The starting design was a helical minibinder of 66 residues, modelled against the strands and neighbouring loops of the Culicoides protein CSON005000. All structures and binding effects described here were computed rather than measured, and they may be mistaken.

Target sequence: MPSGTQGFDYINEVTIGGHKTDIVCHKFKNQTLLIVTQYGKMANVLSVENQVFNGAMTNKQKVYEIKPKLGNVSDETQGAIRYLMNYLQCNNLIISLALKVINKDILIELRDELGKIQCLK

Starting binder sequence: NSSSINKVVVLLLRKLYASKSWKDIDLDELIDIYAELFEENGIDEEDAADYFYKALMLLPRLARQQ

Co-folded model of the target and the binder:
Amino acid sequence: MPSGTQGFDYINEVTIGGHKTDIVCHKFKNQTLLIVTQYGKMANVLSVENQVFNGAMTNKQKVYEIKPKLGNVSDETQGAIRYLMNYLQCNNLIISLALKVINKDILIELRDELGKIQCLK
Amino acid sequence: NSSSINKVVVLLLRKLYASKSWKDIDLDELIDIYAELFEENGIDEEDAADYFYKALMLLPRLARQQ
């Protein structure tokens, strides 16, 4: 374990889609931090908030507001984040997502690995 | 480059110690502070997220060194 990573709730390296994937998760007071990168660095930081709309929502589907905070983020990456958020139960997330390939199979692998992380629950 | 990273780390440390716990910091607010500092220091938008990440990874070590 790298010495600079002690003190975070979750730090791991896993293989997703054949690529080394660094995952860091930590629960702060007001938000949960999630970093997922296959590039060894962050390319973006986004804020994701669960929105409550009176009379606008009638089902189990959550509405999320995604705000890019740092870096550039593609529509494809934002779509991936929405997919993951529908699976995750975090209300307030600060996320960085940097995958080499985004497709359904990759997102399912990632979703399953994220499901093992206690601080996301 | 090195000087800009040091400025970001120092400001993060000051915010951390003012709150007395690095987990009590409002991460969204801190990111907004960092974004302003990046602009003031001429940090390219493409590099900004990685600079924030590097500073963030130092927090637990630096918080223990009170």
């Amino acid at each position: 374990m790298p010495s600079g990573t002690q003190g975070f709730d979750y730090i791991n390296e896993v293989t997703i889609g054949g690529h080394k994937t660094d995952i860091v998760c930590h629960k702060f007071k007001n938000q949960t931090l999630l970093i997922v990168t296959q590039y060894g660095k962050m390319a973006n930081v986004l804020s994701v908030e669960n929105q409550v709309f009176n009379g606008a929502m009638t089902n189990k589907q959550k509405v999320y507001e995604i705000k890019p905070k740092l870096g550039n983020v593609s529509d494809e990456t934002q779509g991936a984040i929405r997919y993951l958020m529908n699976y995750l139960q975090c209300n307030n997330l600060i996320i960085s997502l940097a995958l080499k390939v985004i497709n359904k199979d990759i997102l399912i692998e990632l979703r399953d690995e994220l499901g093992k992380i206690q601080c996301l629950k | 480059n090195s000087s800009s990273i040091n400025k970001v780390v120092v400001l993060l440390l000051r915010k951390l110690y003012a709150s007395k716990s690095w987990k009590d910091i409002d991460l969204d607010e801190l990111i907004d502070i960092y974004a302003e500092l990046f602009e003031e220091n001429g940090i390219d938008e493409e590099d900004a997220a990685d600079y924030f990440y590097k500073a963030l990874m130092l927090l637990p070590r630096l918080a223990r060194q009170q």

The binder met the target with a loop and its second and third helices. In the loop, Trp22 lay against the target's Phe8, His26 and Phe28, and Lys23 paired with the target's Asp9. From the second helix, Leu27 and Ile31 covered a largely hydrophobic patch around the target's Ile94, while Asp28 and Asp32 formed salt bridges with its Lys69. The third helix ran from the target's loop around Met42, across its Ile35 and Leu33, to its Phe8.

The first candidate carried L27V in the second helix, and of the two designs, the starting one was predicted to bind better. Leu27 had rested against the target's Phe28, Leu33 and Ile94, with a backbone hydrogen bond to Gln31. Valine touched only Phe28 and Gln31 and lost that bond, so it was probably too short to reach the strand residues. The starting design remained the baseline, the best design so far and the parent of the next candidate.

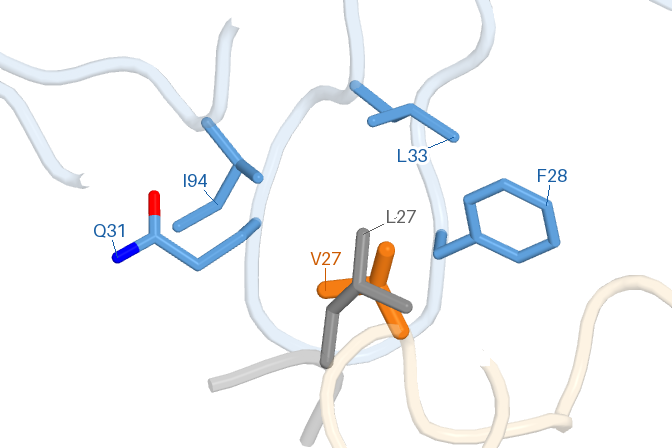
L27V with the target's Phe28, Gln31, Leu33 and Ile94, showing the old side chain in gray, the new one in orange and target residues in blue. These views use one predicted model apiece and draw its polar contacts as dashes; only those that persist from model to model count as bonds in the text.

For A35E in the second helix with A48Y in the third, predicted binding held steady. Each alanine had only grazed the target's Leu70, and both larger side chains settled against it. Added contact does not necessarily improve an interface, and neither substitution was kept.

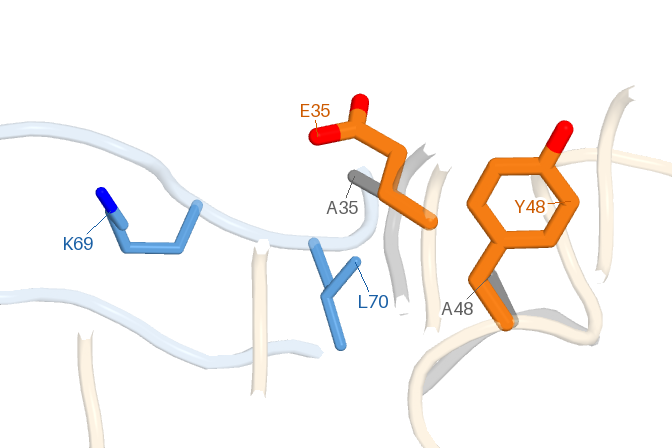
A35E and A48Y beside the target's Lys69 and Leu70.

Swapping in K23R was expected to make a stronger binder. Arginine preserved this loop position's salt bridge to the target's Asp9 and its backbone hydrogen bond with Lys29. It gave up packing against the target's His26 but added a hydrogen bond to the backbone of Lys27. Its broad guanidinium group can serve an acid and a carbonyl at once, which plausibly explains the gain. This candidate became the baseline.

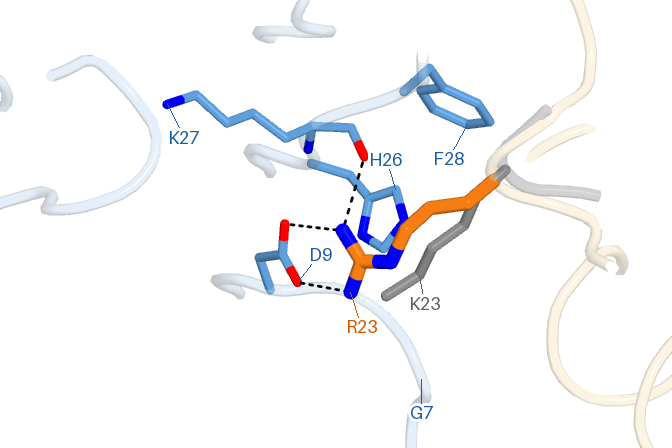
K23R among the target's Asp9, His26, Lys27 and Phe28.

Between the baseline and a candidate with the loop substitutions I25F and I43V, the better predicted binder was the baseline. Ile25 had leaned on the target's Phe28, whereas phenylalanine only brushed Phe28 and Lys29. Binder position 43 had no lasting target contact with either side chain. The lost packing is the visible suspect, although an effect of I43V on the binder's own fold cannot be excluded.

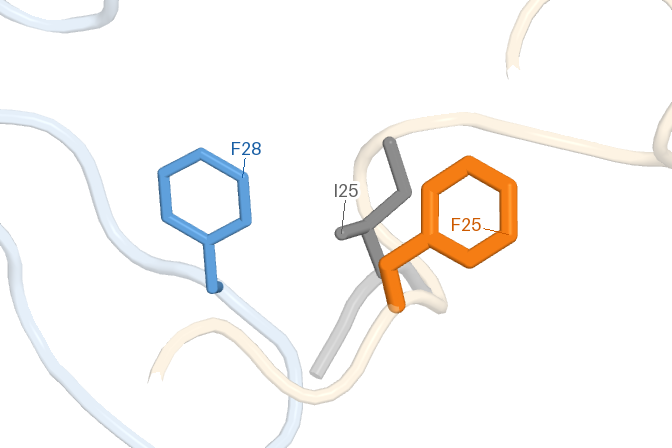
I25F next to the target's Phe28.

With M57F in the third helix, computed binding was lower. Methionine and phenylalanine both lay against the target's Phe8, but the binder's Pro60 lost its contacts with the target's Gln6 and Phe8. The rigid ring may have displaced this end of the helix, and Met57 was retained.

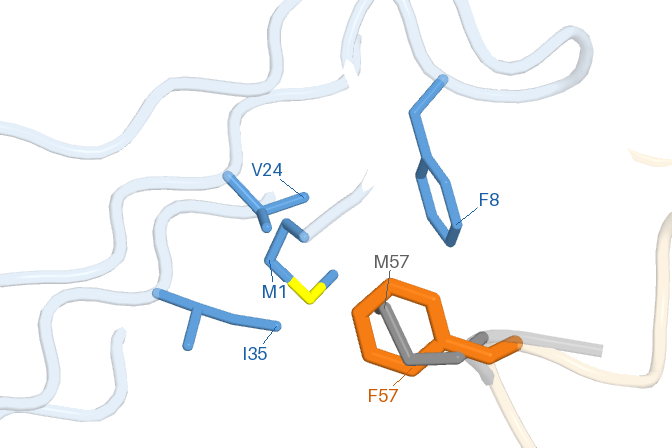
M57F with the target's Met1, Phe8, Val24 and Ile35.

Introducing L27E and D50S together was predicted to leave a much weaker binder. No reliable bound arrangement emerged, so only the old contacts offer clues. Glutamate put a charge where Leu27 had met hydrophobic side chains. In the third helix, serine replaced an aspartate that had touched the target's Lys41 and hydrogen-bonded to the backbone of Met42. Either change could have done the damage, and both were dropped.

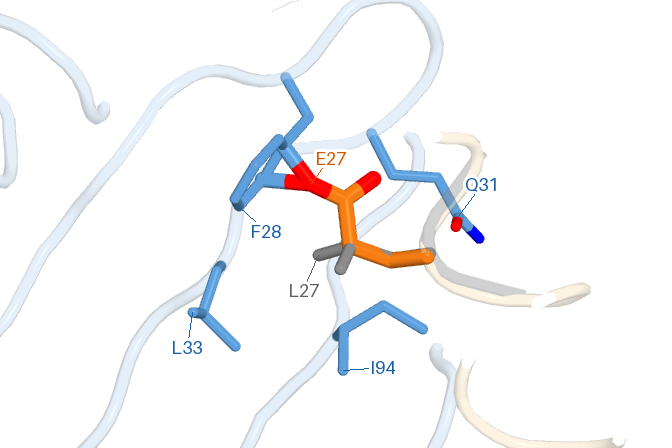
L27E with the target's Phe28, Gln31, Leu33 and Ile94.

Of the baseline and the L27P candidate, the baseline was by far the better binder in the predictions. Proline kept only the contact with the target's Phe28. Nearby, the binder's Asp26 lost its hydrogen bonds to the target's Asn30 and Gln31, and Asp28 traded its salt bridge with Lys69 for a hydrogen bond to Gln31. Proline lacks both leucine's reach and a backbone NH, which probably unsettled this whole stretch.

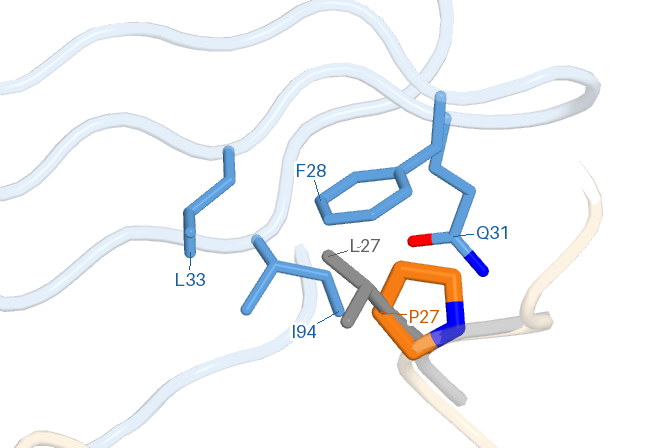
L27P facing the target's Phe28, Gln31, Leu33 and Ile94.

For D28L in the second helix with Y53F in the third, predicted binding was higher. Leu28 gave up the salt bridge to the target's Lys69, but it lay against Ile94 and made a backbone hydrogen bond to Gln31. Tyr53 had touched the target's Ile35 and Met42, and phenylalanine also reached Leu33, Val45 and Ser96, perhaps fitting better without the hydroxyl. Elsewhere, the binder's Asp47 gained a salt bridge to the target's Lys41, while some packing on its Leu70 was lost. Better hydrophobic contact is a reasonable explanation, but the credit cannot be divided. Both substitutions joined K23R in the new baseline.

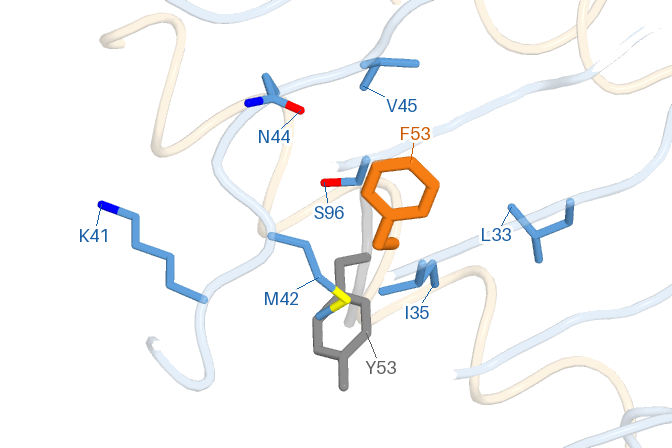
Y53F among the target's Leu33, Ile35, Met42, Val45 and Ser96.

Swapping in L27Y and E46Q was expected to weaken binding greatly, and the candidate could not be placed on the target with confidence. Glu46, in the third helix, had simply rested against the target's Ala43. Given the earlier results at binder position 27, a bulky, polar-tipped tyrosine in leucine's place is the likelier cause, though it was not tested alone. The baseline stood.

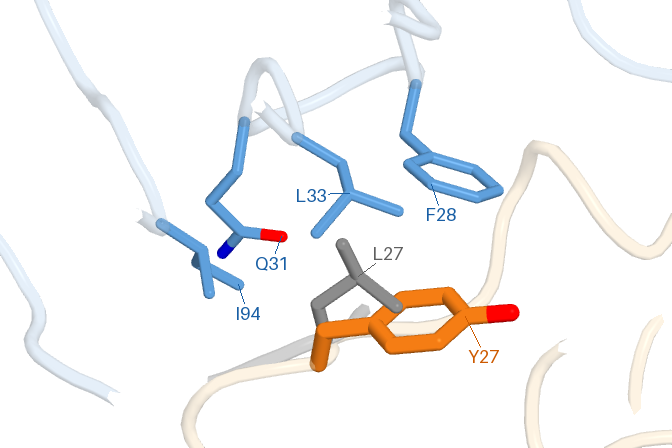
L27Y beside the target's Phe28, Gln31, Leu33 and Ile94.

Set against a candidate with E45L and P60A, at opposite ends of the third helix, the baseline was the better predicted binder. Leu45 touched the target's Leu70 and Gly71 but lacked glutamate's hydrogen bond to the Gly71 backbone. Ala60 reached only the target's Phe8, where proline had also covered Gln6 and Gly7. The salt bridge from the binder's Asp47 disappeared too. New hydrogen bonds from its Trp22 apparently did not make up for these losses.

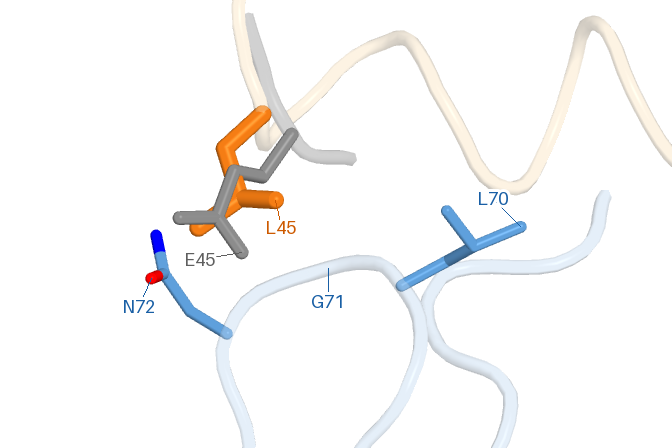
E45L near the target's Leu70, Gly71 and Asn72.

For R23E, modelled binding was lower. Glutamate lost arginine's salt bridge to the target's Asp9 and the hydrogen bonds with Lys27 and Lys29, and merely skimmed Phe28 and Lys29. An acid cannot pair with Asp9 as a base does and may have been repelled by it. Arginine stayed.

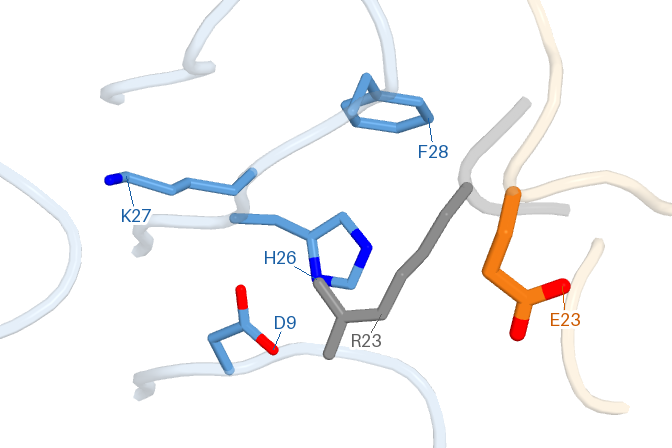
R23E with the target's Asp9, His26, Lys27 and Phe28.

Introducing M57F again, now alongside Leu28 and Phe53, was predicted to give a weaker binder. Methionine had touched the target's Phe8 and Val24, while the ring exchanged Val24 for Ile35 and Met42. The binder's Trp22, Glu45 and Glu46 each lost some contact, suggesting that making room for the ring shifted the binder. The substitution was not kept.

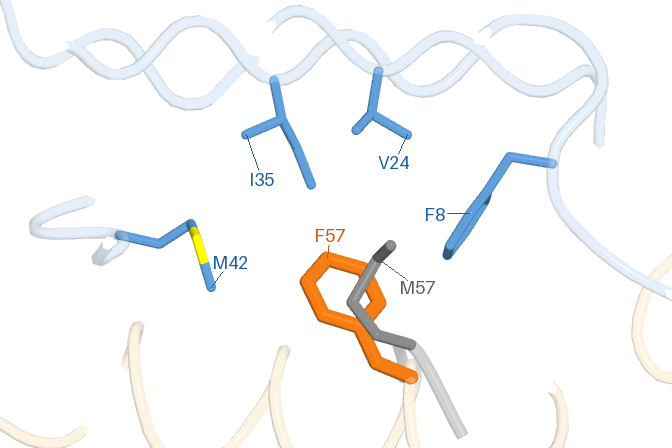
M57F among the target's Phe8, Val24, Ile35 and Met42.

Of the baseline and the L56F candidate, the predictions strongly favored the baseline. In the third helix, Leu56 had sat against the target's Leu33, and phenylalanine kept that contact while adding Phe28. Elsewhere there were gains at the target's His26 and Leu70 and losses at its Gly7, Ala43 and Gly71. Crowding in the middle of the interface is possible, but the contacts do not explain so large a drop.

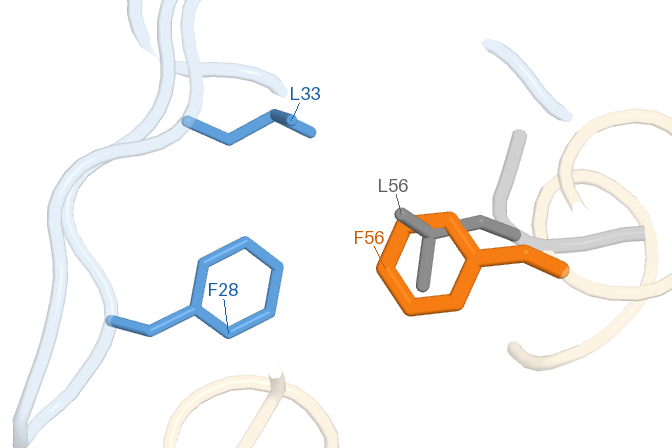
L56F beside the target's Phe28 and Leu33.

With F53A, predicted binding fell. Phenylalanine had spanned the target's Leu33, Ile35, Met42, Val45 and Ser96, whereas alanine reached only Met42. A methyl group probably left this mostly hydrophobic site underfilled, and renewed packing on the target's Leu70 did not compensate. Phe53 was retained.

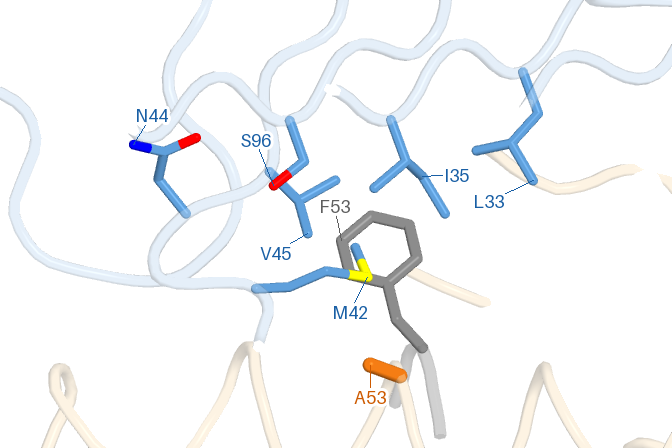
F53A with the target's Leu33, Ile35, Met42, Val45 and Ser96.

Swapping in Y34F and F53I was expected to leave about as good a binder. In the second helix, Phe34 lost tyrosine's contact with the target's Leu70. Ile53 kept all of phenylalanine's partners except the target's Leu33. This suggests that a sizeable aliphatic group can stand in for the ring, although the two substitutions could have offset each other. The baseline was unchanged.

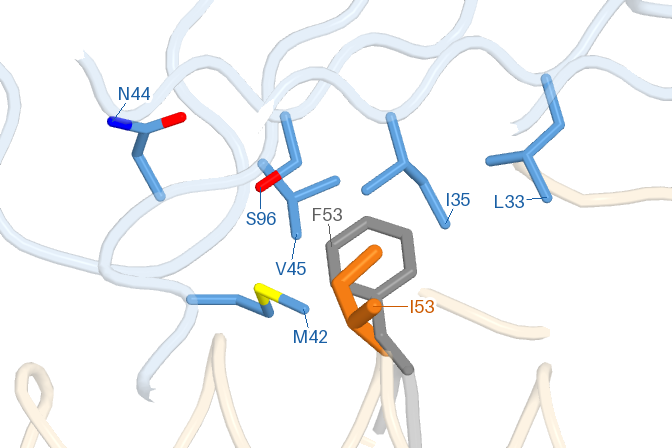
F53I facing the target's Leu33, Ile35, Met42, Val45 and Ser96.

Between the baseline and the R23F candidate, the baseline was predicted to bind far better. Phenylalanine made only glancing contact with the target's His26 and Lys29, and arginine's salt bridge and hydrogen bonds were gone. As with glutamate, the result suggests that this loop position needs a positively charged hydrogen-bond donor. The contacts do not show why the ring cost more than the acid.

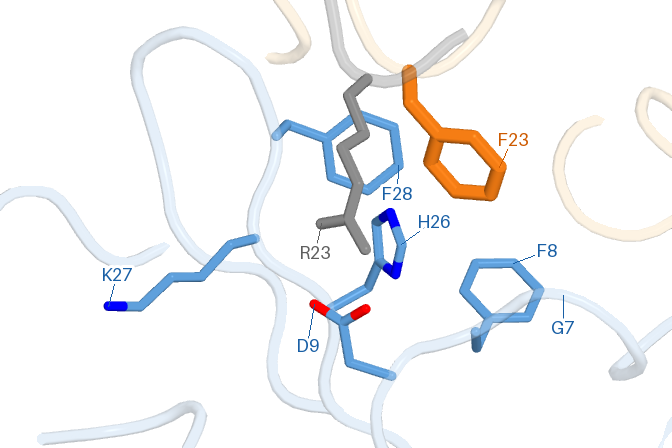
R23F near the target's Phe8, Asp9, His26, Lys27 and Phe28.

For E45P, computed binding was about the same. Proline still lay against the target's Gly71, and a hydrogen bond to that residue persisted, now from backbone to backbone. Proline is often tolerated at the start of a helix, and the glutamate side chain appeared dispensable here. The substitution was not carried forward.

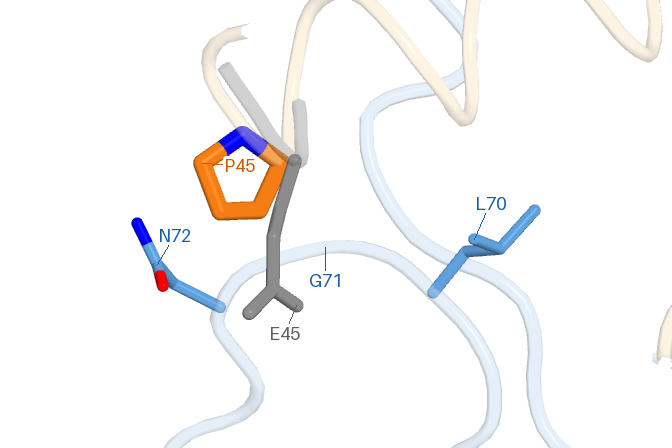
E45P beside the target's Leu70, Gly71 and Asn72.

The best design overall carried K23R, D28L and Y53F. It was predicted to bind far better than the starting design, and its interface was modelled with confidence.

Final binder sequence: NSSSINKVVVLLLRKLYASKSWRDIDLLELIDIYAELFEENGIDEEDAADYFFKALMLLPRLARQQ

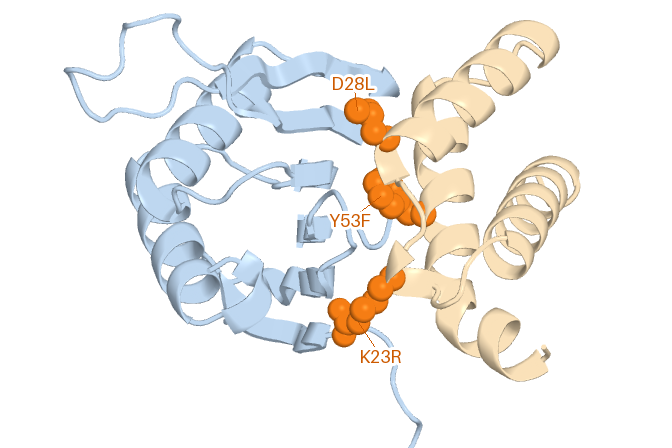
The whole final complex, with the target in pale blue, the binder in pale orange and the side chains changed by K23R, D28L and Y53F as orange spheres.

Against this target, the predictions favored a closely fitted hydrophobic core with polar anchors around it. Binder position 27 called for leucine, which reached the target's Phe28, Leu33 and Ile94 while its backbone bonded to Gln31. Position 53 suited a large nonpolar side chain over the target's Ile35, Met42 and Val45, and the favored design paired phenylalanine there with leucine at 28. Leucine at 56 and methionine at 57 extended that surface toward the target's Phe8. At the polar edge, arginine was the best residue tried at 23, engaging the target's Asp9 and nearby backbone. The binder's Trp22, Asp26, Ile31, Asp32 and Asp50 also formed part of the interface, though none was varied alone.

The predictions argued against shortening Leu27 or replacing it with proline, and, less directly, against a charge or a ring there. They also disfavored alanine at 53, an acid or a nonpolar ring at 23, and phenylalanine at 56 or 57. Extra packing on the target's Leu70 brought no evident benefit, so the favored side chains were those that matched their site in size and chemistry, even where a larger one would have touched more of the target.